Student: An arginine on a strand of this MoaD/ThiS family protein from Bacteroidota faces both chains of an antibody Fv.
The target is: MTITVLMFGRIAELTGAQRQTLHDIPDTNRLQQHVTQMYPDMANLTYSIAVNTVMIRENTALTDGDTIALMPPFSGG
The starting Fv is: VH: QVQLVQSGPEVKKPGTSMKISCKASGFSLSKSEIQWVRQARGQRLEWIGWIVIAFGYTNYAQKFQERVTITRDMSTSTAYMELSSLRSEDTAVYYCAAELLTREGGHYWGQGTLVTVSS VL: DIQMTQSPSSLSASVGDRVTITCRASQSIGTILNWYQQKPGRAPKLLIYAASSLESGVPSRFSGSGSGTDFTLTISSLQPEDFATYYCQQLYTSPYTFGQGTKLEIK

Predicted starting complex, target first:
């Protein structure tokens, strides 16, 4: 099971990439844990999550081919 | 049936601006990222910039950062790229390409727009 | 910027041949790489995404492999319609750079 993660703004600066492919991440809570394990400074960053362009507010299951966006607080494009 | 249609060719003088439209036909652009790419005659493809339509996030290659603006109009399913302070070396075919950010996916290129900058 | 270097720059081959084109990234890009075919006067056409995934509608004679820095596009049995220039593109980080291209000519 493969997902694509898009990273914007300060998130992309912190991670050094604007796009990553991740495997076997079953939901958005596990995605956040994975990202923080790989990039510990992410724990100090407030950000929002969208799944397939839909903003989510709670833990959301992921399936093969999902695209997830990690977005910093709104500041304009 | 599904395609990106770009505006027609342009001939411009140095120092002016050009703006190219890229309209989705047969699908909604709202769930896409759009990249803008150019190709001078006999040269490699050159990436200019990117927009994620749903969120309005843009990113530009440093080379173009001070001269390029990428925008969108979600109500008409159209993306735009404007390049200012044109020079002769900006003569190229300009393309838009969409990648759908949905589970189904999809990848589409516009037909290209020749922009000629001559003094 | 991540530099993408293709090899060879050009080659000639006969119908039925197995053709291999390589692309090397100046730093690791995982599998975040596309392959395109471009014919003269036409827009590029996506063949392979994510290094090895075949785009819908693309003939199965096309395949891609690799991860990290070294990537390969293979045409298992060359057809007359396959003469074109082939490009790789990394989509790992901005700017999303292309290789210089590989021109494939059919003998």
């Amino acid at each position: 099971m493969t997902i694509t993660v898009l990273m914007f703004g300060r998130i992309a600066e912190l991670t050094g990439a604007q796009r990553q492919t991740l495997h076997d991440i079953p939901d958005t809570n596990r995605l956040q844990q994975h990202v923080t394990q790989m990039y510990p400074d992410m724990a100090n960053l407030t950000y929002s999550i969208a799944v397939n362009t839909v903003m989510i507010r709670e833990n959301t299951a992921l399936t093969d081919g999902d695209t997830i966006a990690l977005m910093p607080p709104f500041s304009g494009g | 049936q599904v395609q990106l249609v770009q505006s027609g060719p342009e001939v411009k003088k140095p120092g002016t601006s050009m703006k190219i439209s890229c309209k989705a036909s047969g699908f909604s652009l709202s769930k896409s990222e759009i990249q803008w790419v150019r190709q001078a005659r006999g040269q490699r493809l050159e990436w200019i910039g990117w927009i994620v339509i749903a969120f309005g996030y843009t990113n530009y290659a440093q080379k173009f950062q001070e001269r390029v603006t990428i925008t969108r109009d979600m109500s008409t399913s159209t993306a735009y790229m404007e390049l200012s302070s044109l020079r002769s070396e900006d003569t190229a075919v300009y393309y838009c390409a969409a990648e759908l950010l949905t589970r189904e996916g999809g990848h589409y290129w516009g037909q290209g727009t020749l922009v000629t900058v001559s003094s | 910027d991540i530099q993408m270097t293709q090899s060879p720059s050009s080659l000639s081959a006969s119908v039925g041949d197995r053709v291999t084109i390589t692309c090397r990234a100046s730093q690791s890009i995982g599998t975040i790489l596309n392959w395109y075919q471009q014919k003269p006067g036409r827009a590029p056409k996506l063949l392979i995404y994510a290094a090895s995934s075949l785009e819908s509608g693309v003939p199965s004679r096309f395949s891609g492999s690799g991860s990290g820095t070294d990537f390969t596009l293979t045409i298992s049995s060359l057809q007359p319609e396959d003469f074109a220039t082939y490009y790789c593109q990394q989509l790992y980080t901005s700017p999303y750079t292309f290789g210089q291209g590989t021109k494939l000519e059919i003998k």

Tutor: That is Arg19. Target residues go unprefixed, while H: and L: mark the antibody's heavy and light chains, each numbered sequentially. Every structure and binding effect here, however plausible, is computed rather than measured.

Student: Does L:Y92L make the association less stable?

Tutor: Yes, far less, by prediction. L:Tyr92 rests on Ala17 and makes backbone hydrogen bonds with Gln18 and Arg19. Leucine yields no reliable pose, so what goes wrong is unclear.

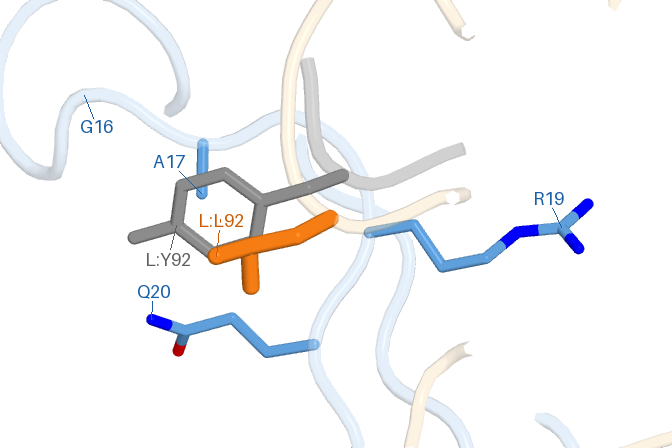
L:Y92L near Ala17 and Arg19, with the old side chain gray, the new one orange and target residues blue. In every panel, a dashed line is a polar contact in that particular model; the discussion ignores those that don't recur across predictions.

Student: If H:E33I + H:F55L were made, would binding suffer?

Tutor: Yes, predicted binding suffers badly. H:Glu33 forms a salt bridge with Arg19, and H:Phe55 lies against Thr53, Ala69 and Met71. This candidate has no trustworthy pose, and neither mutation can be singled out.

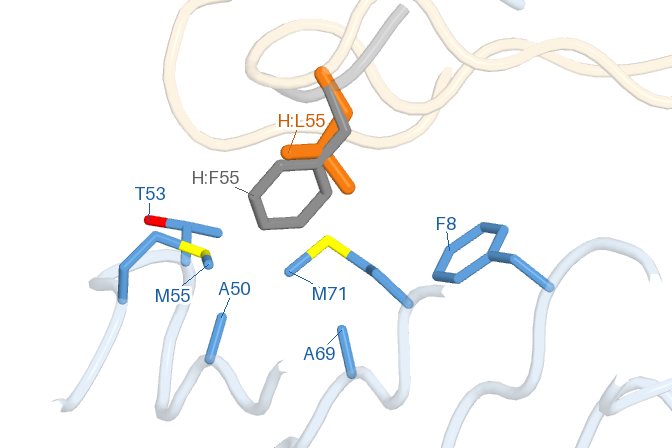
H:F55L near Thr53, Ala69 and Met71, overlaid on the earlier pose.

Student: What happens to affinity with H:L101A?

Tutor: Predicted affinity falls sharply. H:Leu101, in CDR-H3, sits against Leu6 and Thr67. Alanine is probably too short to cover them, though its placement is uncertain.

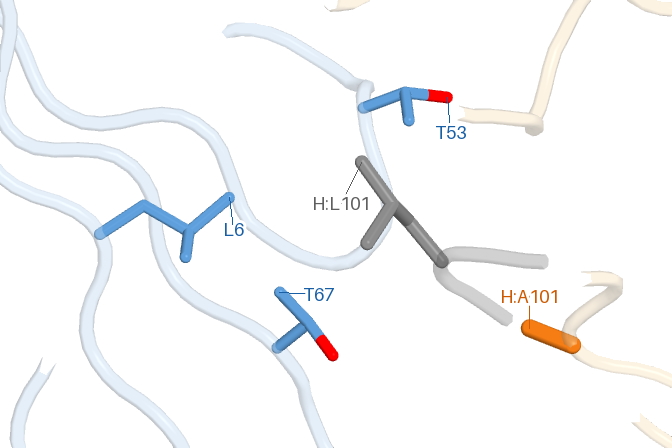
H:L101A near Leu6 and Thr67, overlaid on the earlier pose.

Student: Could L:L91F boost binding?

Tutor: No, it is expected to reduce binding greatly. L:Leu91 touches Arg19 and hydrogen-bonds to it through the backbone. A ring may crowd that spot, but no dependable pose emerges.

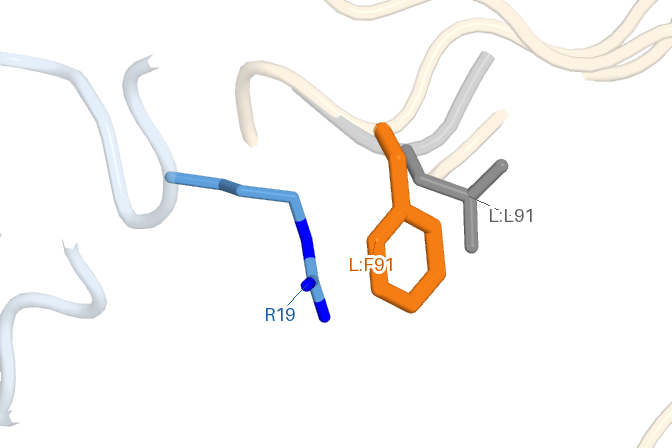
L:L91F beside Arg19.

Student: Does H:K31R + H:L101Y favour binding or disfavour it?

Tutor: The prediction strongly disfavours it. H:Lys31 hydrogen-bonds to Thr53, and H:Leu101 covers Leu6 and Thr67. Both replacements are larger, but the pose is unresolved and their effects are entangled.

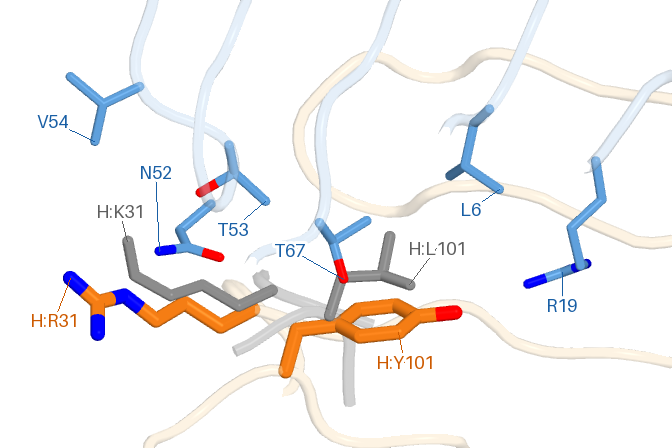
H:K31R + H:L101Y near Leu6, Thr53 and Thr67, overlaid on the earlier pose.

Student: Does L:I32E destabilize the complex?

Tutor: No, the modelled complex becomes much more stable. Isoleucine merely lies along Arg19, Gln20 and Thr21, whereas glutamate hydrogen-bonds to Thr21's side chain and backbone, which seems to suit this polar strand. H:Glu99 also gains a salt bridge with Arg19, although L:Leu91 loses its backbone bond. This candidate becomes the reference, the design that mutations build on and are judged against.

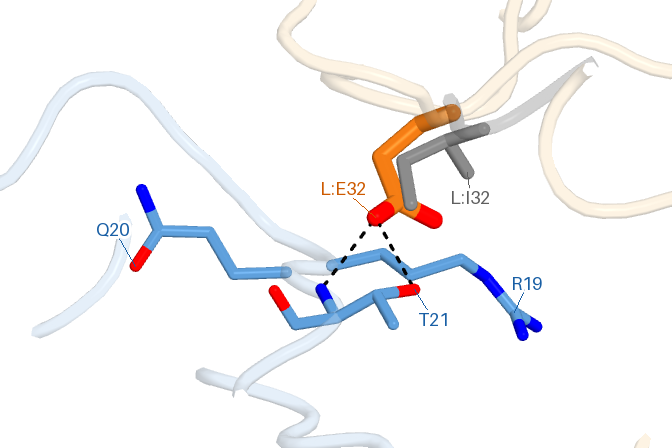
L:I32E beside Arg19, Gln20 and Thr21.

Student: Would binding suffer with H:F55I + H:Y57F?

Tutor: Yes, severely, in the model. Position H:55 keeps Met71 but trades Ala50 and Thr53 for Phe8. H:57 keeps Phe8 but trades Met71 and Phe74 for Pro72, and H:Glu99's salt bridge disappears. The original rings probably fit this largely hydrophobic patch better, though either mutation could be responsible.

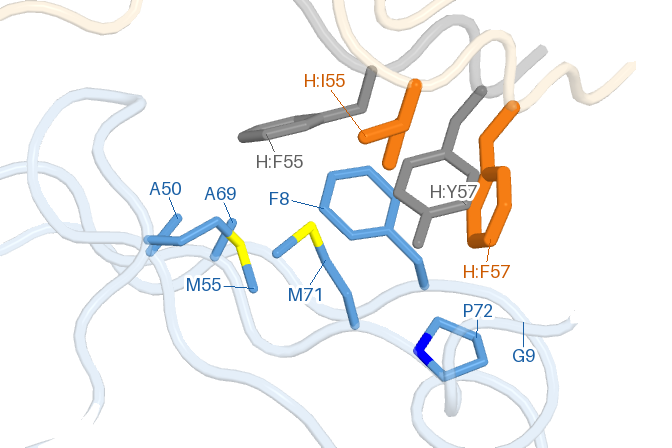
H:F55I + H:Y57F near Phe8, Ala50, Met71 and Pro72.

Student: How does affinity respond to L:E32D?

Tutor: Computed affinity drops steeply. Aspartate keeps the charge and the hydrogen bonds to Thr21, but no longer lies against Arg19, and H:Arg103 leaves Gly65. Glutamate's extra reach appears to matter.

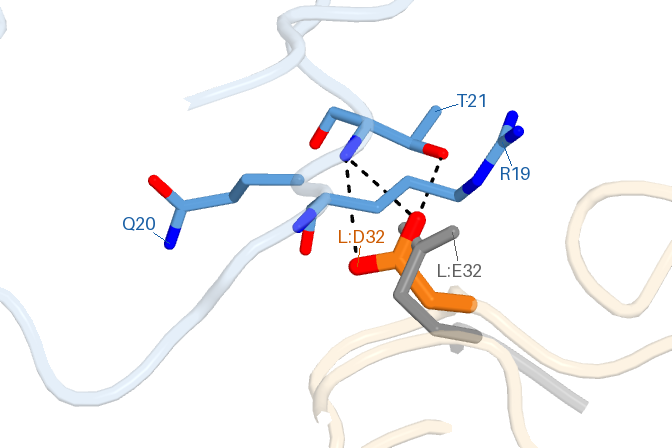
L:E32D beside Arg19, Gln20 and Thr21.

Student: Could L:Y92A strengthen binding?

Tutor: No, predicted binding weakens. The backbone bonds to Gln18 and Arg19 survive, but contact with Ala17 goes, and a new bond from L:Thr93 to Gly16 does not compensate. Since leucine also fares poorly, the tyrosine ring itself probably contributes.

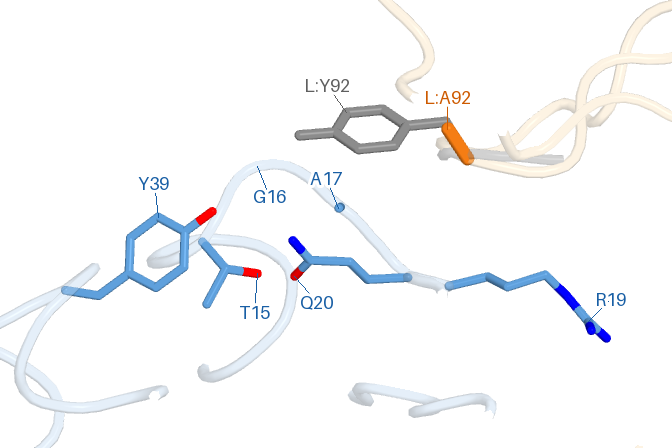
L:Y92A near Gly16, Ala17 and Arg19.

Student: Is L:L91D favourable or unfavourable for binding?

Tutor: Favourable, by prediction. The reference's leucine only grazes Arg19, while aspartate settles against it and forms a salt bridge. L:Glu32 also packs against Thr21. A small acid seems well matched to the arginine's positive charge, and this candidate is the new reference.

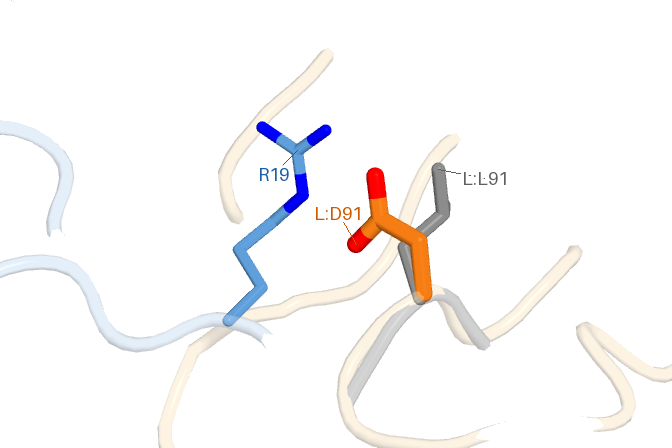
L:L91D beside Arg19.

Student: Does H:L101F loosen the association?

Tutor: Yes, the computed association is far less stable. Phenylalanine still touches Leu6 and Thr67, but nearby H:Arg103 loses its backbone bond to Asn52 and its contact with Gly65. The extra bulk may displace the loop.

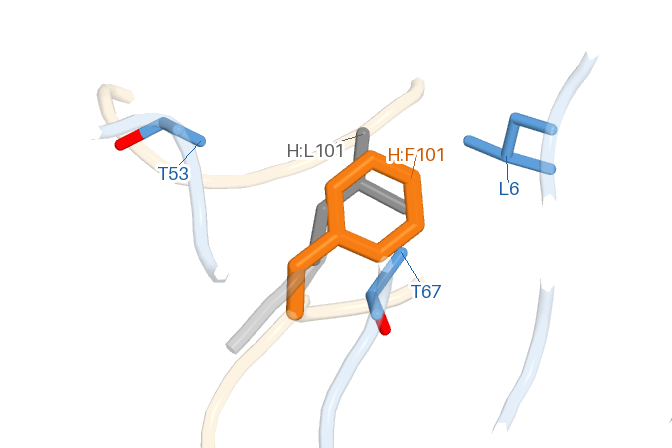
H:L101F near Leu6, Thr53 and Thr67.

Student: If H:L101R + L:T93V were made, would binding suffer?

Tutor: Yes, it is predicted to suffer greatly. H:Arg101 keeps Thr67 but abandons Leu6 and brings positive charge close to Arg19. L:93 hardly touches the target as either threonine or valine. H:Lys31, H:Tyr57 and H:Arg103 also lose contacts. Repulsion is a plausible cause, although the pairing leaves that unproven.

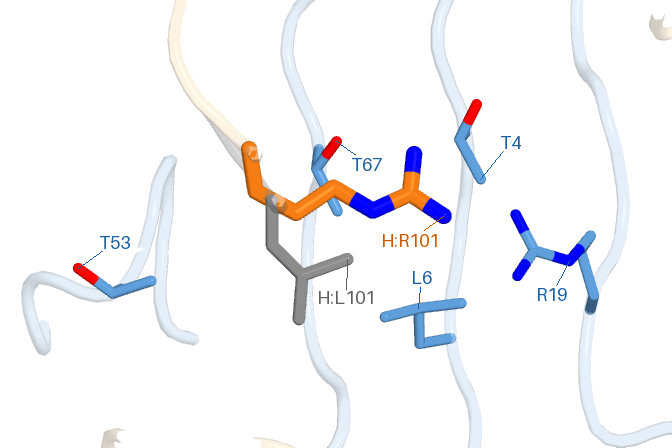
H:L101R near Leu6, Arg19 and Thr67.

Student: What does L:D91Y do to affinity?

Tutor: Modelled affinity falls a long way. Tyrosine still leans on Arg19 but cannot form the salt bridge, and the heavy chain loses contacts with Asn52 and Thr53. Like the phenylalanine result, this suggests rings are unsuited here.

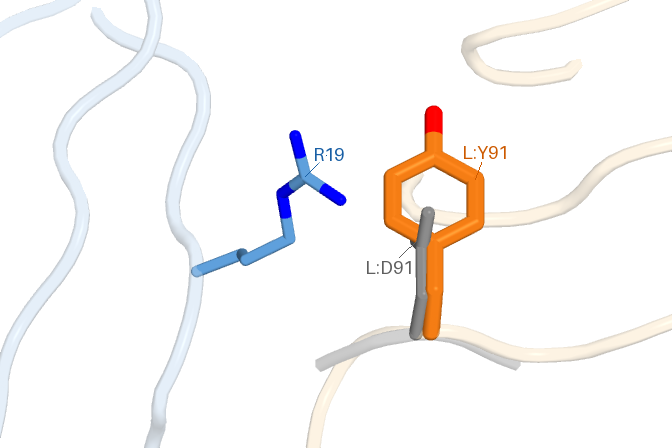
L:D91Y beside Arg19.

Student: Could H:E33L + H:A54I boost binding?

Tutor: Yes, the prediction is that it does. H:33 gives up its salt bridge and now only brushes Arg19. H:Ile54 presses against Thr53, which alanine scarcely reached, while H:Phe55 lets go of it. L:Tyr96 gains contact with Gln18. Perhaps H:Glu99 and L:Asp91 already satisfy Arg19, but neither mutation earns the credit alone. The reference now carries both.

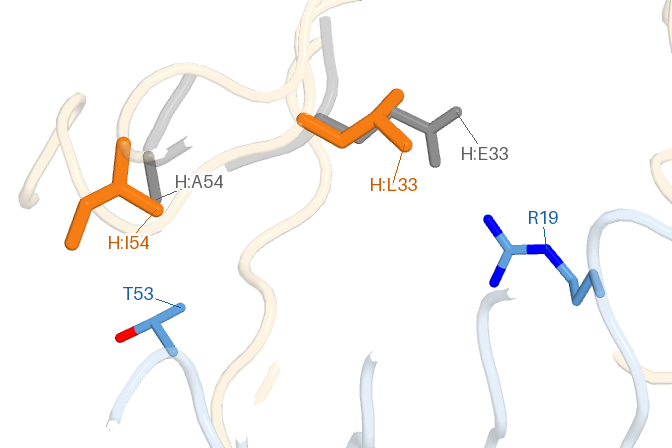
H:E33L + H:A54I near Arg19 and Thr53.

Student: Does H:K31R alone favour binding or disfavour it?

Tutor: Neither, it seems, as predicted binding stays about level. Arginine keeps lysine's contact with Thr53 and adds hydrogen bonds to it and to Asn52's backbone. But H:Ile54 loses Thr53, possibly cancelling the gain, so the reference keeps lysine. This hints that H:L101Y drove the earlier pair's decline, albeit in a different background.

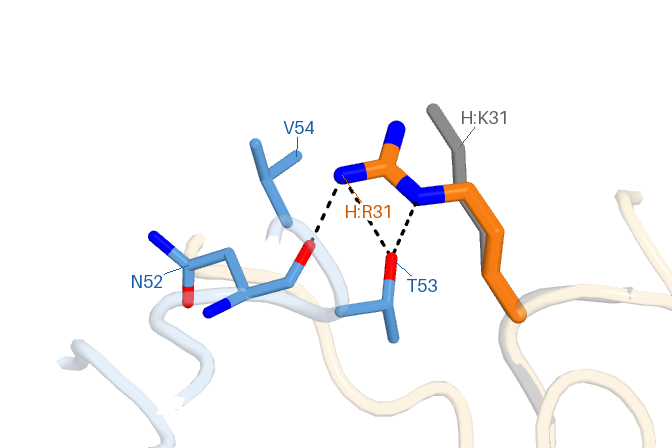
H:K31R beside Asn52 and Thr53.

Student: Does L:E32Q make the association less stable?

Tutor: Yes, in the prediction it does. Glutamine bonds to the backbones of Arg19 and Thr21, but loses Thr21's side-chain bond and the packing against Arg19. Despite some new contacts elsewhere, H:Arg103 and L:Tyr92 also shed some. Length without the negative charge appears insufficient.

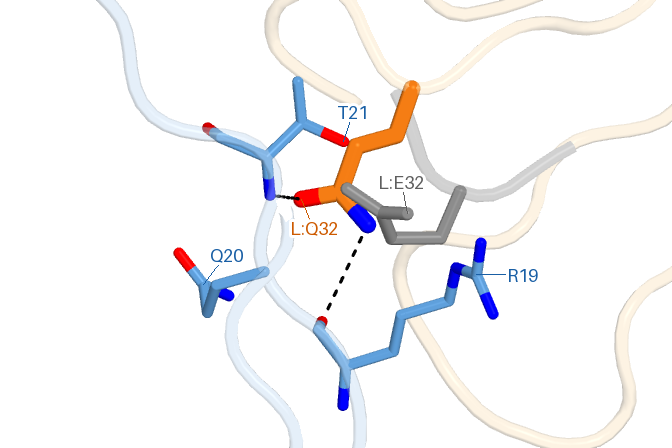
L:E32Q beside Arg19, Gln20 and Thr21.

Student: Which design comes out best overall?

Tutor: The one carrying H:E33L + H:A54I + L:I32E + L:L91D. It is predicted to bind far better than the start, with a confidently modelled interface.
Its sequence is: VH: QVQLVQSGPEVKKPGTSMKISCKASGFSLSKSLIQWVRQARGQRLEWIGWIVIIFGYTNYAQKFQERVTITRDMSTSTAYMELSSLRSEDTAVYYCAAELLTREGGHYWGQGTLVTVSS VL: DIQMTQSPSSLSASVGDRVTITCRASQSIGTELNWYQQKPGRAPKLLIYAASSLESGVPSRFSGSGSGTDFTLTISSLQPEDFATYYCQQDYTSPYTFGQGTKLEIK

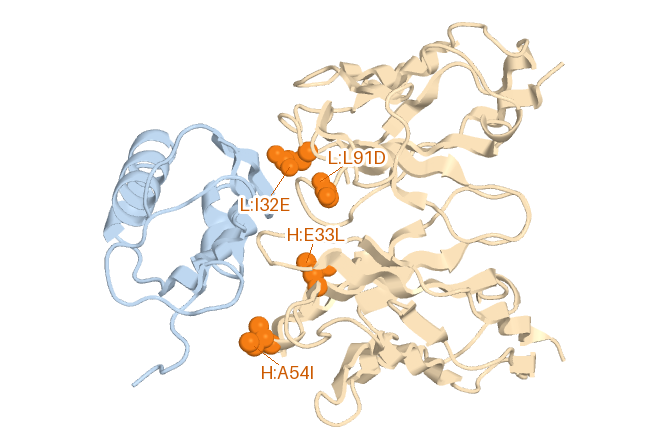
The whole final complex, with the target pale blue, the binder pale orange and side chains that differ from the start as orange spheres.

Student: So what does this target want from a binder?

Tutor: The predictions favour well-placed acids around Arg19: aspartate at L:91 and glutamate at H:99 for salt bridges, and glutamate at L:32 to lie along it and bond to Thr21. They favour tyrosine at L:92 over Ala17, and a mid-sized leucine at H:101 against Leu6 and Thr67.

In the best model, H:Trp50, H:Val52, H:Phe55 and H:Tyr57 cover the hydrophobic patch around Phe8 and Met71, while H:Arg103 pairs with Asp66. H:Ile54 meets Thr53, and is favoured together with H:Leu33. Either lysine or arginine serves at H:31.

The predictions argue against rings at L:91, shortening or neutralizing L:Glu32, shrinking L:Tyr92, changing H:Phe55 and H:Tyr57 together, and making H:Leu101 smaller, bulkier or, probably, positively charged.